Student: How does a binder grip a mostly helical surface where a few hydrophobic side chains lie among charged and polar ones? My target is a P-II family nitrogen regulatory protein from Bacteroidales, and the binder is a nanobody.

Target sequence: MKLIVVMSVEDVKDSILAILQKASVPVLSMVDTKGMKPAVSLAFAASWLGKEKQIYNSLLYFSFTDEEKANRVVSLIDEYNNQEKCIFPAHAFVLPVENSSLK

Starting nanobody: QVKLEESGGGLVQAGGSLRLSCAASGSPLGKLLVGWFRQAPGKEREFVADIIGSGGDAYYADSVKGRFTIYRDNYKNTVYLQMNSLKPEDTAVYYCNAERIKHLRDYWGQGTQVTVSS

Structure prediction before any mutation:
């Protein structure tokens, strides 16, 4: 059993949920989070666009699933990030589950 | 606008092989999630295989694992489905699908018939 964790900005929630559905992830949990970028360079801070966003709304999605489904999520997130340049790419992580109470 | 043309279908005896082709115009297939679906008469369309544009990872339905191989030729802007060890239950219309995941938009070909005789 694996834990799949996905993180993204809130604005792209529908795309990430579609990916998780395509991978047949059985049960999904979703947590509202606040993302923060550390200080940016002076050149970027001085851009004519103005204010740099330091805190942004983000989401953490996680599910316990099998290795094949977890690896498929990683592949689809990589494709999501590849299809157009992303200012805020999505991230996917697979972690092993060493033990659980629901055996 | 993405336009997909399937080819390579036909009649084949059980145990035989076919190679389906999906040629695209309007966008590079290396920037799309490209896959094959099939629909037998009286059944719902089902997933067969897909390949991501980045890195070329492939994913297969359990019913075709080990018999079918999907691969891409970026020079020809074409995705292939090599179908080996064909069975009568593989008989269906095979459809190519290409998806822009970020925009929740996909494109379908017109389909190519595959018939596997006993």
């Amino acid at each position: 059993m694996k834990l799949i964790v996905v993180m993204s900005v809130e604005d792209v929630k529908d795309s990430i949920l579609a990916i998780l559905q395509k991978a047949s992830v059985p049960v999904l949990s979703m947590v509202d989070t606040k993302g923060m970028k550390p200080a940016v360079s002076l050149a970027f801070a001085a851009s004519w666009l103005g204010k740099e966003k330091q805190i942004y709304n983000s989401l953490l999605y996680f599910s316990f699933t099998d290795e094949e489904k977890a690896n498929r999520v990683v592949s689809l997130i990589d494709e999501y990030n590849n299809q157009e340049k992303c200012i805020f790419p999505a991230h996917a992580f697979v972690l092993p589950v060493e033990n659980s109470s629901l055996k | 606008q993405v336009k997909l043309e399937e080819s390579g279908g036909g009649l084949v005896q059980a145990g035989g092989s076919l190679r389906l082709s999906c040629a695209a115009s309007g966008s590079p297939l290396g920037k799309l999630l490209v896959g094959w679906f099939r629909q037998a008469p009286g059944k719902e369309r089902e997933f067969v295989a897909d390949i991501i544009g980045s890195g070329g990872d492939a994913y297969y339905a359990d019913s075709v694992k080990g018999r079918f191989t999907i691969y891409r030729d970026n020079y020809k802007n074409t995705v292939y489905l090599q179908m080996n060890s064909l069975k009568p239950e593989d008989t269906a219309v095979y459809y190519c699908n290409a998806e822009r995941i970020k925009h929740l938009r996909d494109y379908w070909g017109q389909g190519t018939q595959v018939t596997v005789s006993s």

Tutor: It has to cover the greasy parts while offering partners to polar groups that lose their water. Every structure and binding outcome here comes from computation, not measurement. Numbering runs sequentially along each chain, without an antibody scheme.

Student: The binder's CDR3 His103 hydrogen-bonds and packs with target Glu84, while its Leu104 touches target Asp14. Could you tell me whether H103Y with L104R tends to improve or spoil binding?

Tutor: The predictions suggest neither, so the start remains our working design. Tyr103 keeps both interactions with Glu84, and Arg104 touches target Asp14 and Ala18. No salt bridge appears, which may explain why the added charge earns nothing.

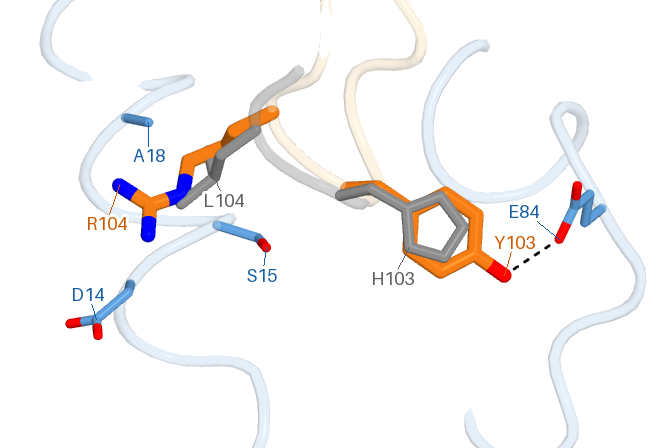
H103Y and L104R near target Asp14, Ser15, Ala18 and Glu84, with old side chains gray, new ones orange and target residues blue. Dashes in these pictures mark polar contacts in a single prediction; the discussion ignores those that don't recur across predictions.

Student: Binder Lys102 rests against target Tyr80 and Cys86, hydrogen-bonds to the Glu84 backbone, and bonds to Ser15 through its own backbone. Does K102P outperform the working design?

Tutor: No, it is predicted to underperform badly and is dropped. No reliable binding arrangement emerges. Proline may lack the necessary reach or constrain CDR3 unfavorably.

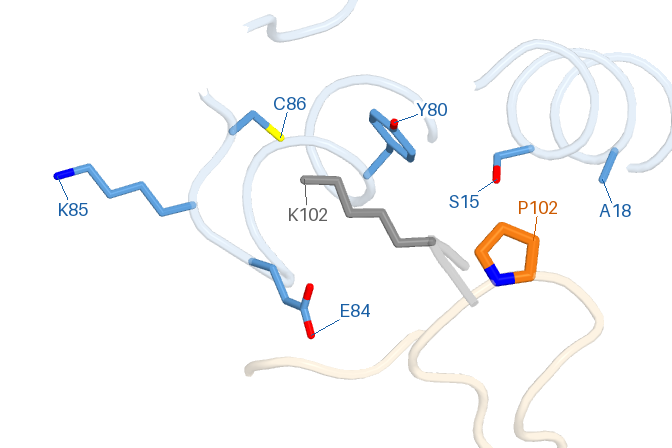
K102P laid onto the earlier design's pose, near target Ser15, Tyr80, Glu84 and Cys86.

Student: In CDR2, binder Gly53 makes a backbone hydrogen bond to target Glu79. What is the expected outcome of G53S?

Tutor: Likely improved binding in the model, and this candidate becomes the working design. Ser53 keeps that bond and adds another to Glu79 through its hydroxyl. A small donor beside a carboxylate plausibly outweighs the losses elsewhere, including binder Ser54's backbone bond to the same glutamate.

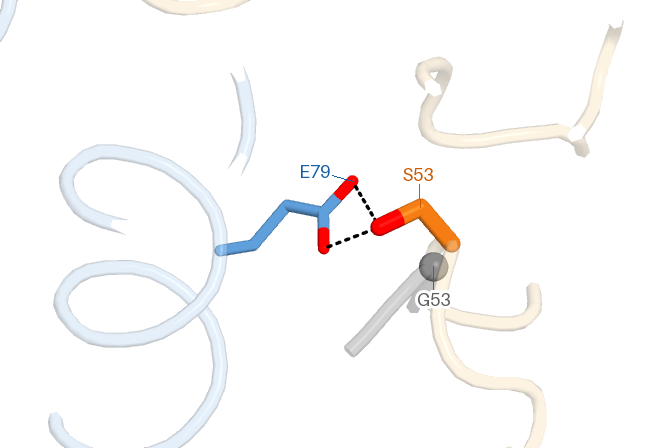
G53S beside target Glu79.

Student: Binder Leu33, in CDR1, leans on target Lys22 and bonds through its backbone to Glu79. Where does L33D land relative to the working design?

Tutor: Far below it in predicted binding, so leucine stays. The complex cannot be placed with confidence. Aspartate presumably sacrifices hydrophobic packing and brings negative charge too near Glu79.

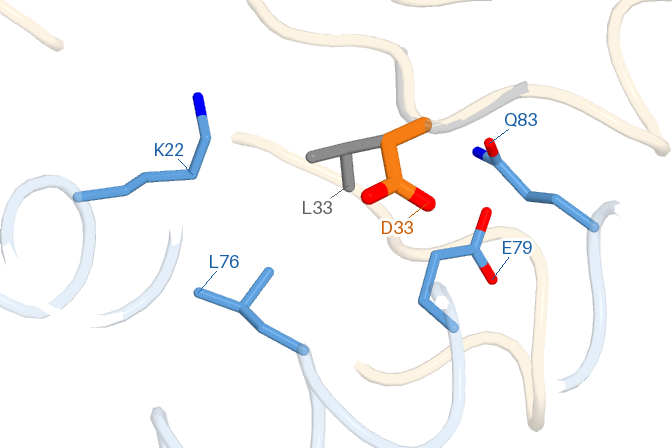
L33D laid onto the earlier design's pose, near target Lys22, Leu76 and Glu79.

Student: Binder Ile52 contacts target Glu79. Binder Ile101 nestles among target Ile19, Glu79, Tyr80 and Gln83, with a backbone bond to Gln83. Predict the consequence of I52S with I101L.

Tutor: Probably stronger engagement in the model, and both are carried forward. Ser52 only grazes Glu79, while Leu101 retains its predecessor's contacts and adds a backbone bond to target Ser15. Binder Tyr59 gains a hydrogen bond to target Glu68, though binder Asp57 loses one to target Ser75. Leucine's different branching may seat CDR3 better, but neither substitution can be credited alone.

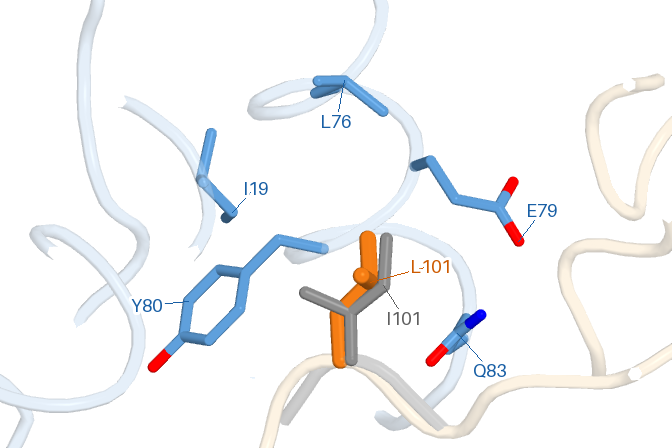
I101L among target Ile19, Leu76, Glu79, Tyr80 and Gln83.

Student: Binder Ser54 now hardly meets target Glu79, and binder Lys102 touches target Tyr80 and Glu84 while bonding to Ser15. Does S54R with K102P tend to improve or spoil binding?

Tutor: It tends to spoil predicted binding, so the pair is discarded. Arg54 reaches target Asn82. Pro102 keeps the Ser15 bond and Tyr80 contact but leaves Glu84, to which binder His103 also loses its hydrogen bond. A looser hold on that target loop may be responsible.

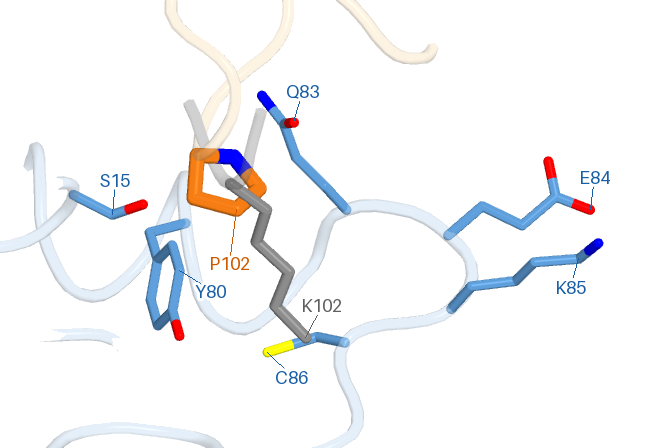
K102P near target Ser15, Tyr80 and Glu84.

Student: Binder Ser53 bonds to target Glu79 through both backbone and side chain. Does S53Y outperform the working design?

Tutor: No, it is expected to underperform, and serine stays. Tyr53 retains only the backbone bond. Binder Lys31 gains contacts with target Asn82 and Gln83, but binder Leu33 loses its bond to Glu79. The ring probably holds its hydroxyl too far out to replace serine's.

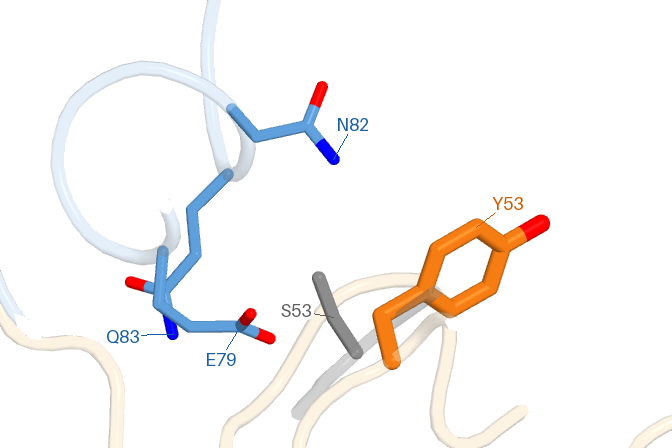
S53Y near target Glu79, Asn82 and Gln83.

Student: With binder Lys102 still against target Ser15, Tyr80 and Glu84, report the expected outcome of K102P alone in this working design.

Tutor: Severely impaired binding is predicted, so lysine is retained. Again there is no trustworthy pose, suggesting that the accepted substitutions do not make up for proline.

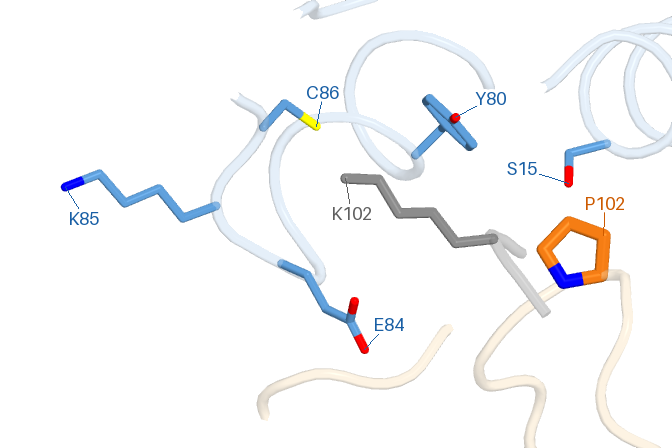
K102P overlaid on the earlier design's pose, beside target Ser15, Tyr80 and Glu84.

Student: Binder Leu32 only brushes target Glu79 and Gln83, and binder Ser54 brushes Glu79. Where does L32Y with S54R land?

Tutor: Above the working design in predicted binding, so it takes over. Tyr32 remains peripheral, Arg54 lies against target Asn82, and binder Leu101 loses its packing against target Gln83. Arginine's length may help it reach the helix end, though its contribution cannot be separated from tyrosine's. Its earlier pairing with proline shows why a losing pair need not condemn both members.

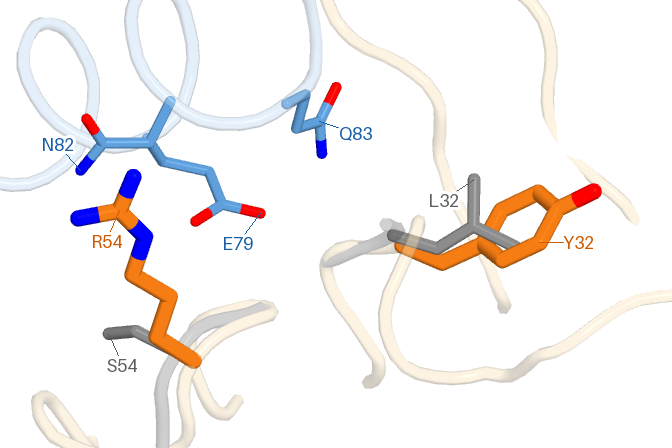
L32Y and S54R near target Glu79, Asn82 and Gln83.

Student: Binder Asp57 scarcely reaches target Ser75, and binder Leu104 rests on target Asp14. What do you predict for D57S with L104I?

Tutor: Probably no change in computed engagement, and neither is kept. Ser57 stays marginal, while Ile104 adds contact with target Ser15. Both positions seem to tolerate some variation.

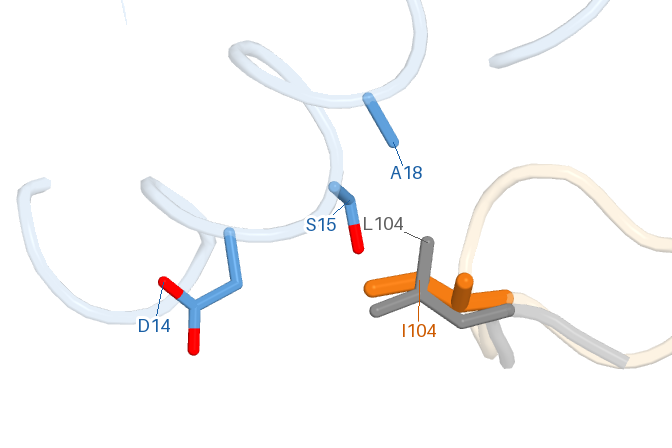
L104I near target Asp14, Ser15 and Ala18.

Student: Binder Val34 and Gly56 have no consistent contact with the target. Would V34A with G56D tend to improve or spoil binding?

Tutor: It seems to do neither in the predictions, so the working design stands. Neither new residue engages the target steadily, which probably explains the indifference, despite small contact gains elsewhere.

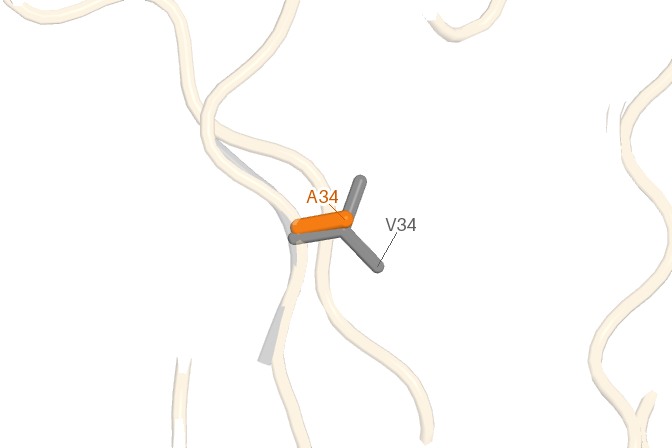
V34A, with no target residue close enough to draw.

Student: In CDR3, binder Lys102 holds target Ser15, Tyr80 and Glu84, and binder Leu104 meets target Asp14. Does K102P with L104I outperform the working design?

Tutor: No, its predicted binding is far weaker, and both are dropped. Pro102 touches Ser15 and Tyr80 but loses the backbone bond and the Glu84 contact, while Ile104 has no lasting partner. Binder Glu99 also loses its backbone bond to target Gln83. Proline is the likelier culprit, since it is harmful alone and L104I is tolerated in another pairing.

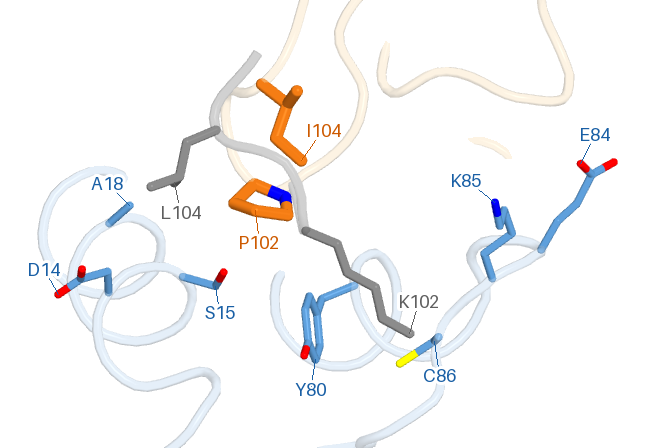
K102P and L104I near target Asp14, Ser15, Tyr80 and Glu84.

Student: Binder Leu33 now packs against target Lys22 and Glu79, keeping its backbone bond to the latter, while binder Asp57 skims target Ser75. What is the expected outcome of L33M with D57L?

Tutor: Likely impaired binding in the model, so the candidate is set aside. Met33 touches target Leu76 and Glu79 but gives up Lys22 and the backbone bond. Leu57 settles against Ser75, and binder Asp50 gains a salt bridge to Lys22. The lost bond may matter more than these gains, although either substitution could be responsible.

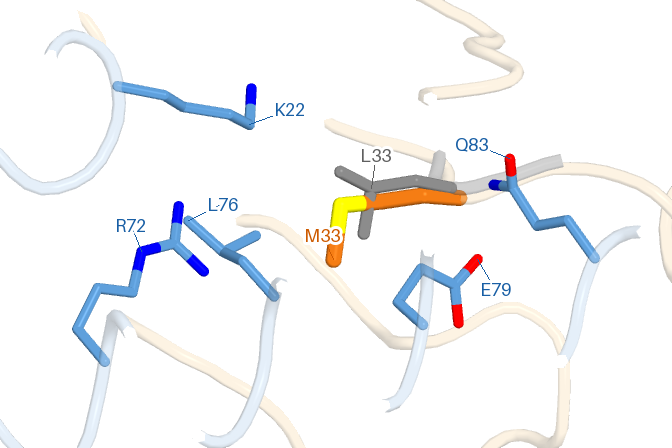
L33M near target Lys22, Arg72, Leu76 and Glu79.

Student: Starting from the same binder Leu33, against target Lys22 and bonded to Glu79, where does L33Y land?

Tutor: Far below the working design in predicted binding, so leucine remains. Tyr33 lies against target Lys22, Leu76 and Glu79 but lacks the backbone bond. Binder Tyr59 loses its bond to target Glu68, and binder Lys102 its packing against target Glu84. The bulky ring may shift the whole binder. Taken with aspartate and methionine, this suggests that leucine's shape matters as well as its hydrophobicity.

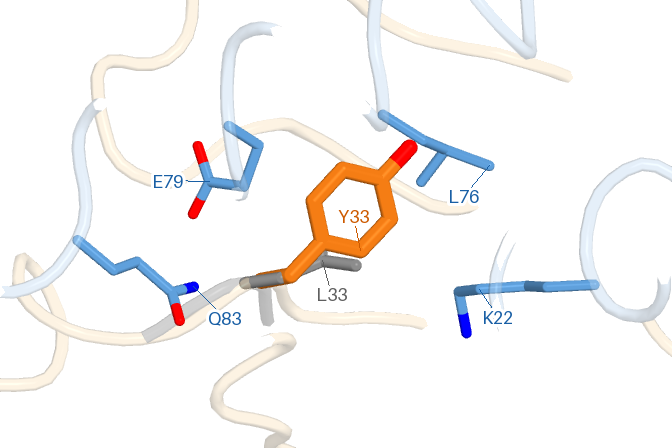
L33Y near target Lys22, Leu76, Glu79 and Gln83.

Student: Binder Tyr59 hydrogen-bonds to target Glu68 and lies along it and Arg72. Binder Leu101 sits among target Ile19, Glu79 and Tyr80, with a backbone bond to Gln83. Predict the consequence of Y59P with L101R.

Tutor: Probably much weaker engagement in the model, and neither is adopted. No dependable complex emerges. Proline removes the ring and its hydroxyl, while arginine brings charge into a largely hydrophobic patch, so either might be enough.

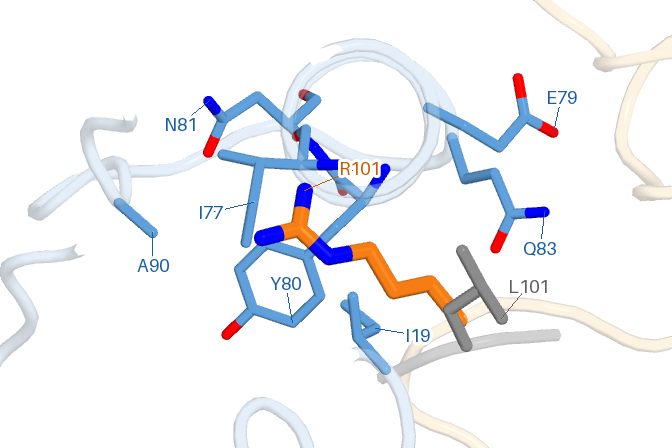
L101R laid onto the earlier design's pose, near target Ile19, Glu79, Tyr80 and Gln83.

Student: Binder Ser52 only grazes target Glu79. Does S52H tend to improve or spoil binding?

Tutor: It is predicted to do neither, so serine stays. His52 hydrogen-bonds to target Ser75 and packs against both Ser75 and Glu79. The contacts do not explain why these additions bring no gain.

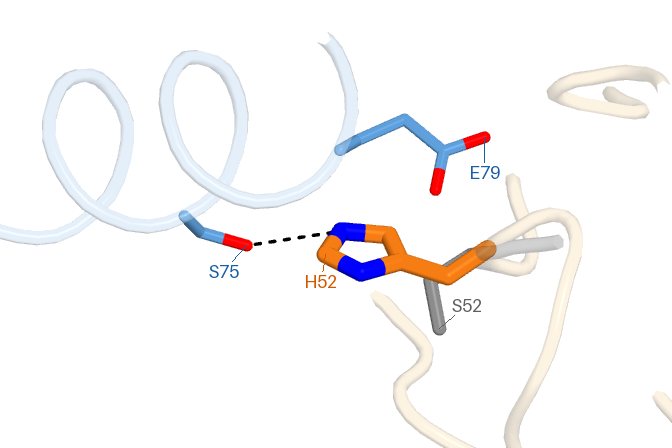
S52H beside target Ser75 and Glu79.

Student: Binder Arg100, in CDR3, forms a salt bridge with target Glu84. Does R100N outperform the working design?

Tutor: No, they are expected to perform alike, and arginine is kept. Asn100 hardly reaches target Gln83 and Glu84. However, binder Leu101 regains packing against Gln83 and binder Lys102 bonds to the Glu84 backbone, which may offset the lost bridge.

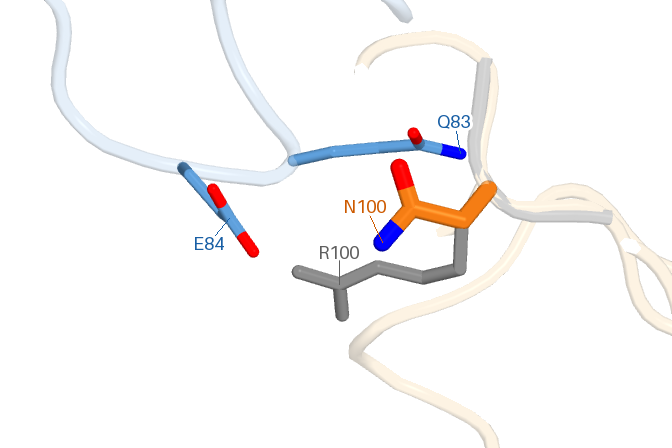
R100N near target Gln83 and Glu84.

Student: Which design comes out best overall?

Tutor: The working design carrying L32Y, I52S, G53S, S54R and I101L. Its predicted binding is far better than the start's, though confidence in the modelled interface is only moderate.

Final nanobody: QVKLEESGGGLVQAGGSLRLSCAASGSPLGKYLVGWFRQAPGKEREFVADISSRGGDAYYADSVKGRFTIYRDNYKNTVYLQMNSLKPEDTAVYYCNAERLKHLRDYWGQGTQVTVSS

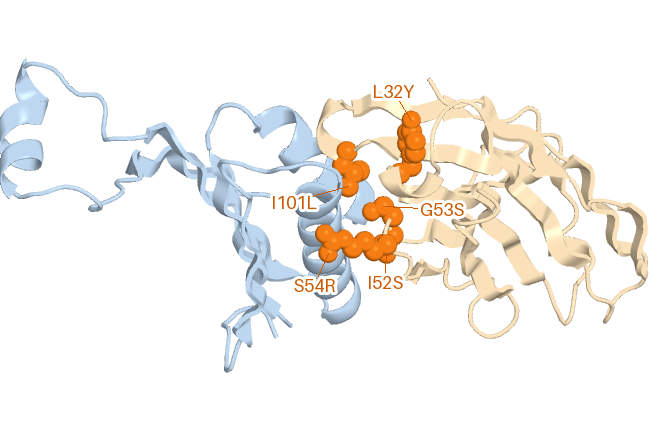
The whole final complex, with the target pale blue, the binder pale orange and the side chains that differ from the start as orange spheres.

Student: So what does this target want from a binder?

Tutor: The predictions favor hydrogen bonds around target Glu79, supplied by a small hydroxyl residue at binder position 53 and the backbone of binder Leu33, whose side chain rests on target Lys22. They favor an aliphatic residue at binder position 101 against target Ile19 and Tyr80, followed by a long, flexible lysine at 102 reaching target Tyr80 and Glu84. Binder Tyr59 covers target Glu68 and Arg72, while binder Asp50, Lys65 and Glu99 pair with target Arg72, Glu68 and Lys22 respectively, although no candidate tests those salt bridges. Binder Tyr32 with Arg54, and Ser52 with Leu101, are supported only as pairs.

Binder positions 34, 52, 56, 57, 100, 103 and 104 each tolerate some variation. The predictions argue against proline at 102, acidic or aromatic residues at 33, a bulky ring at 53, and proline at 59 combined with arginine at 101.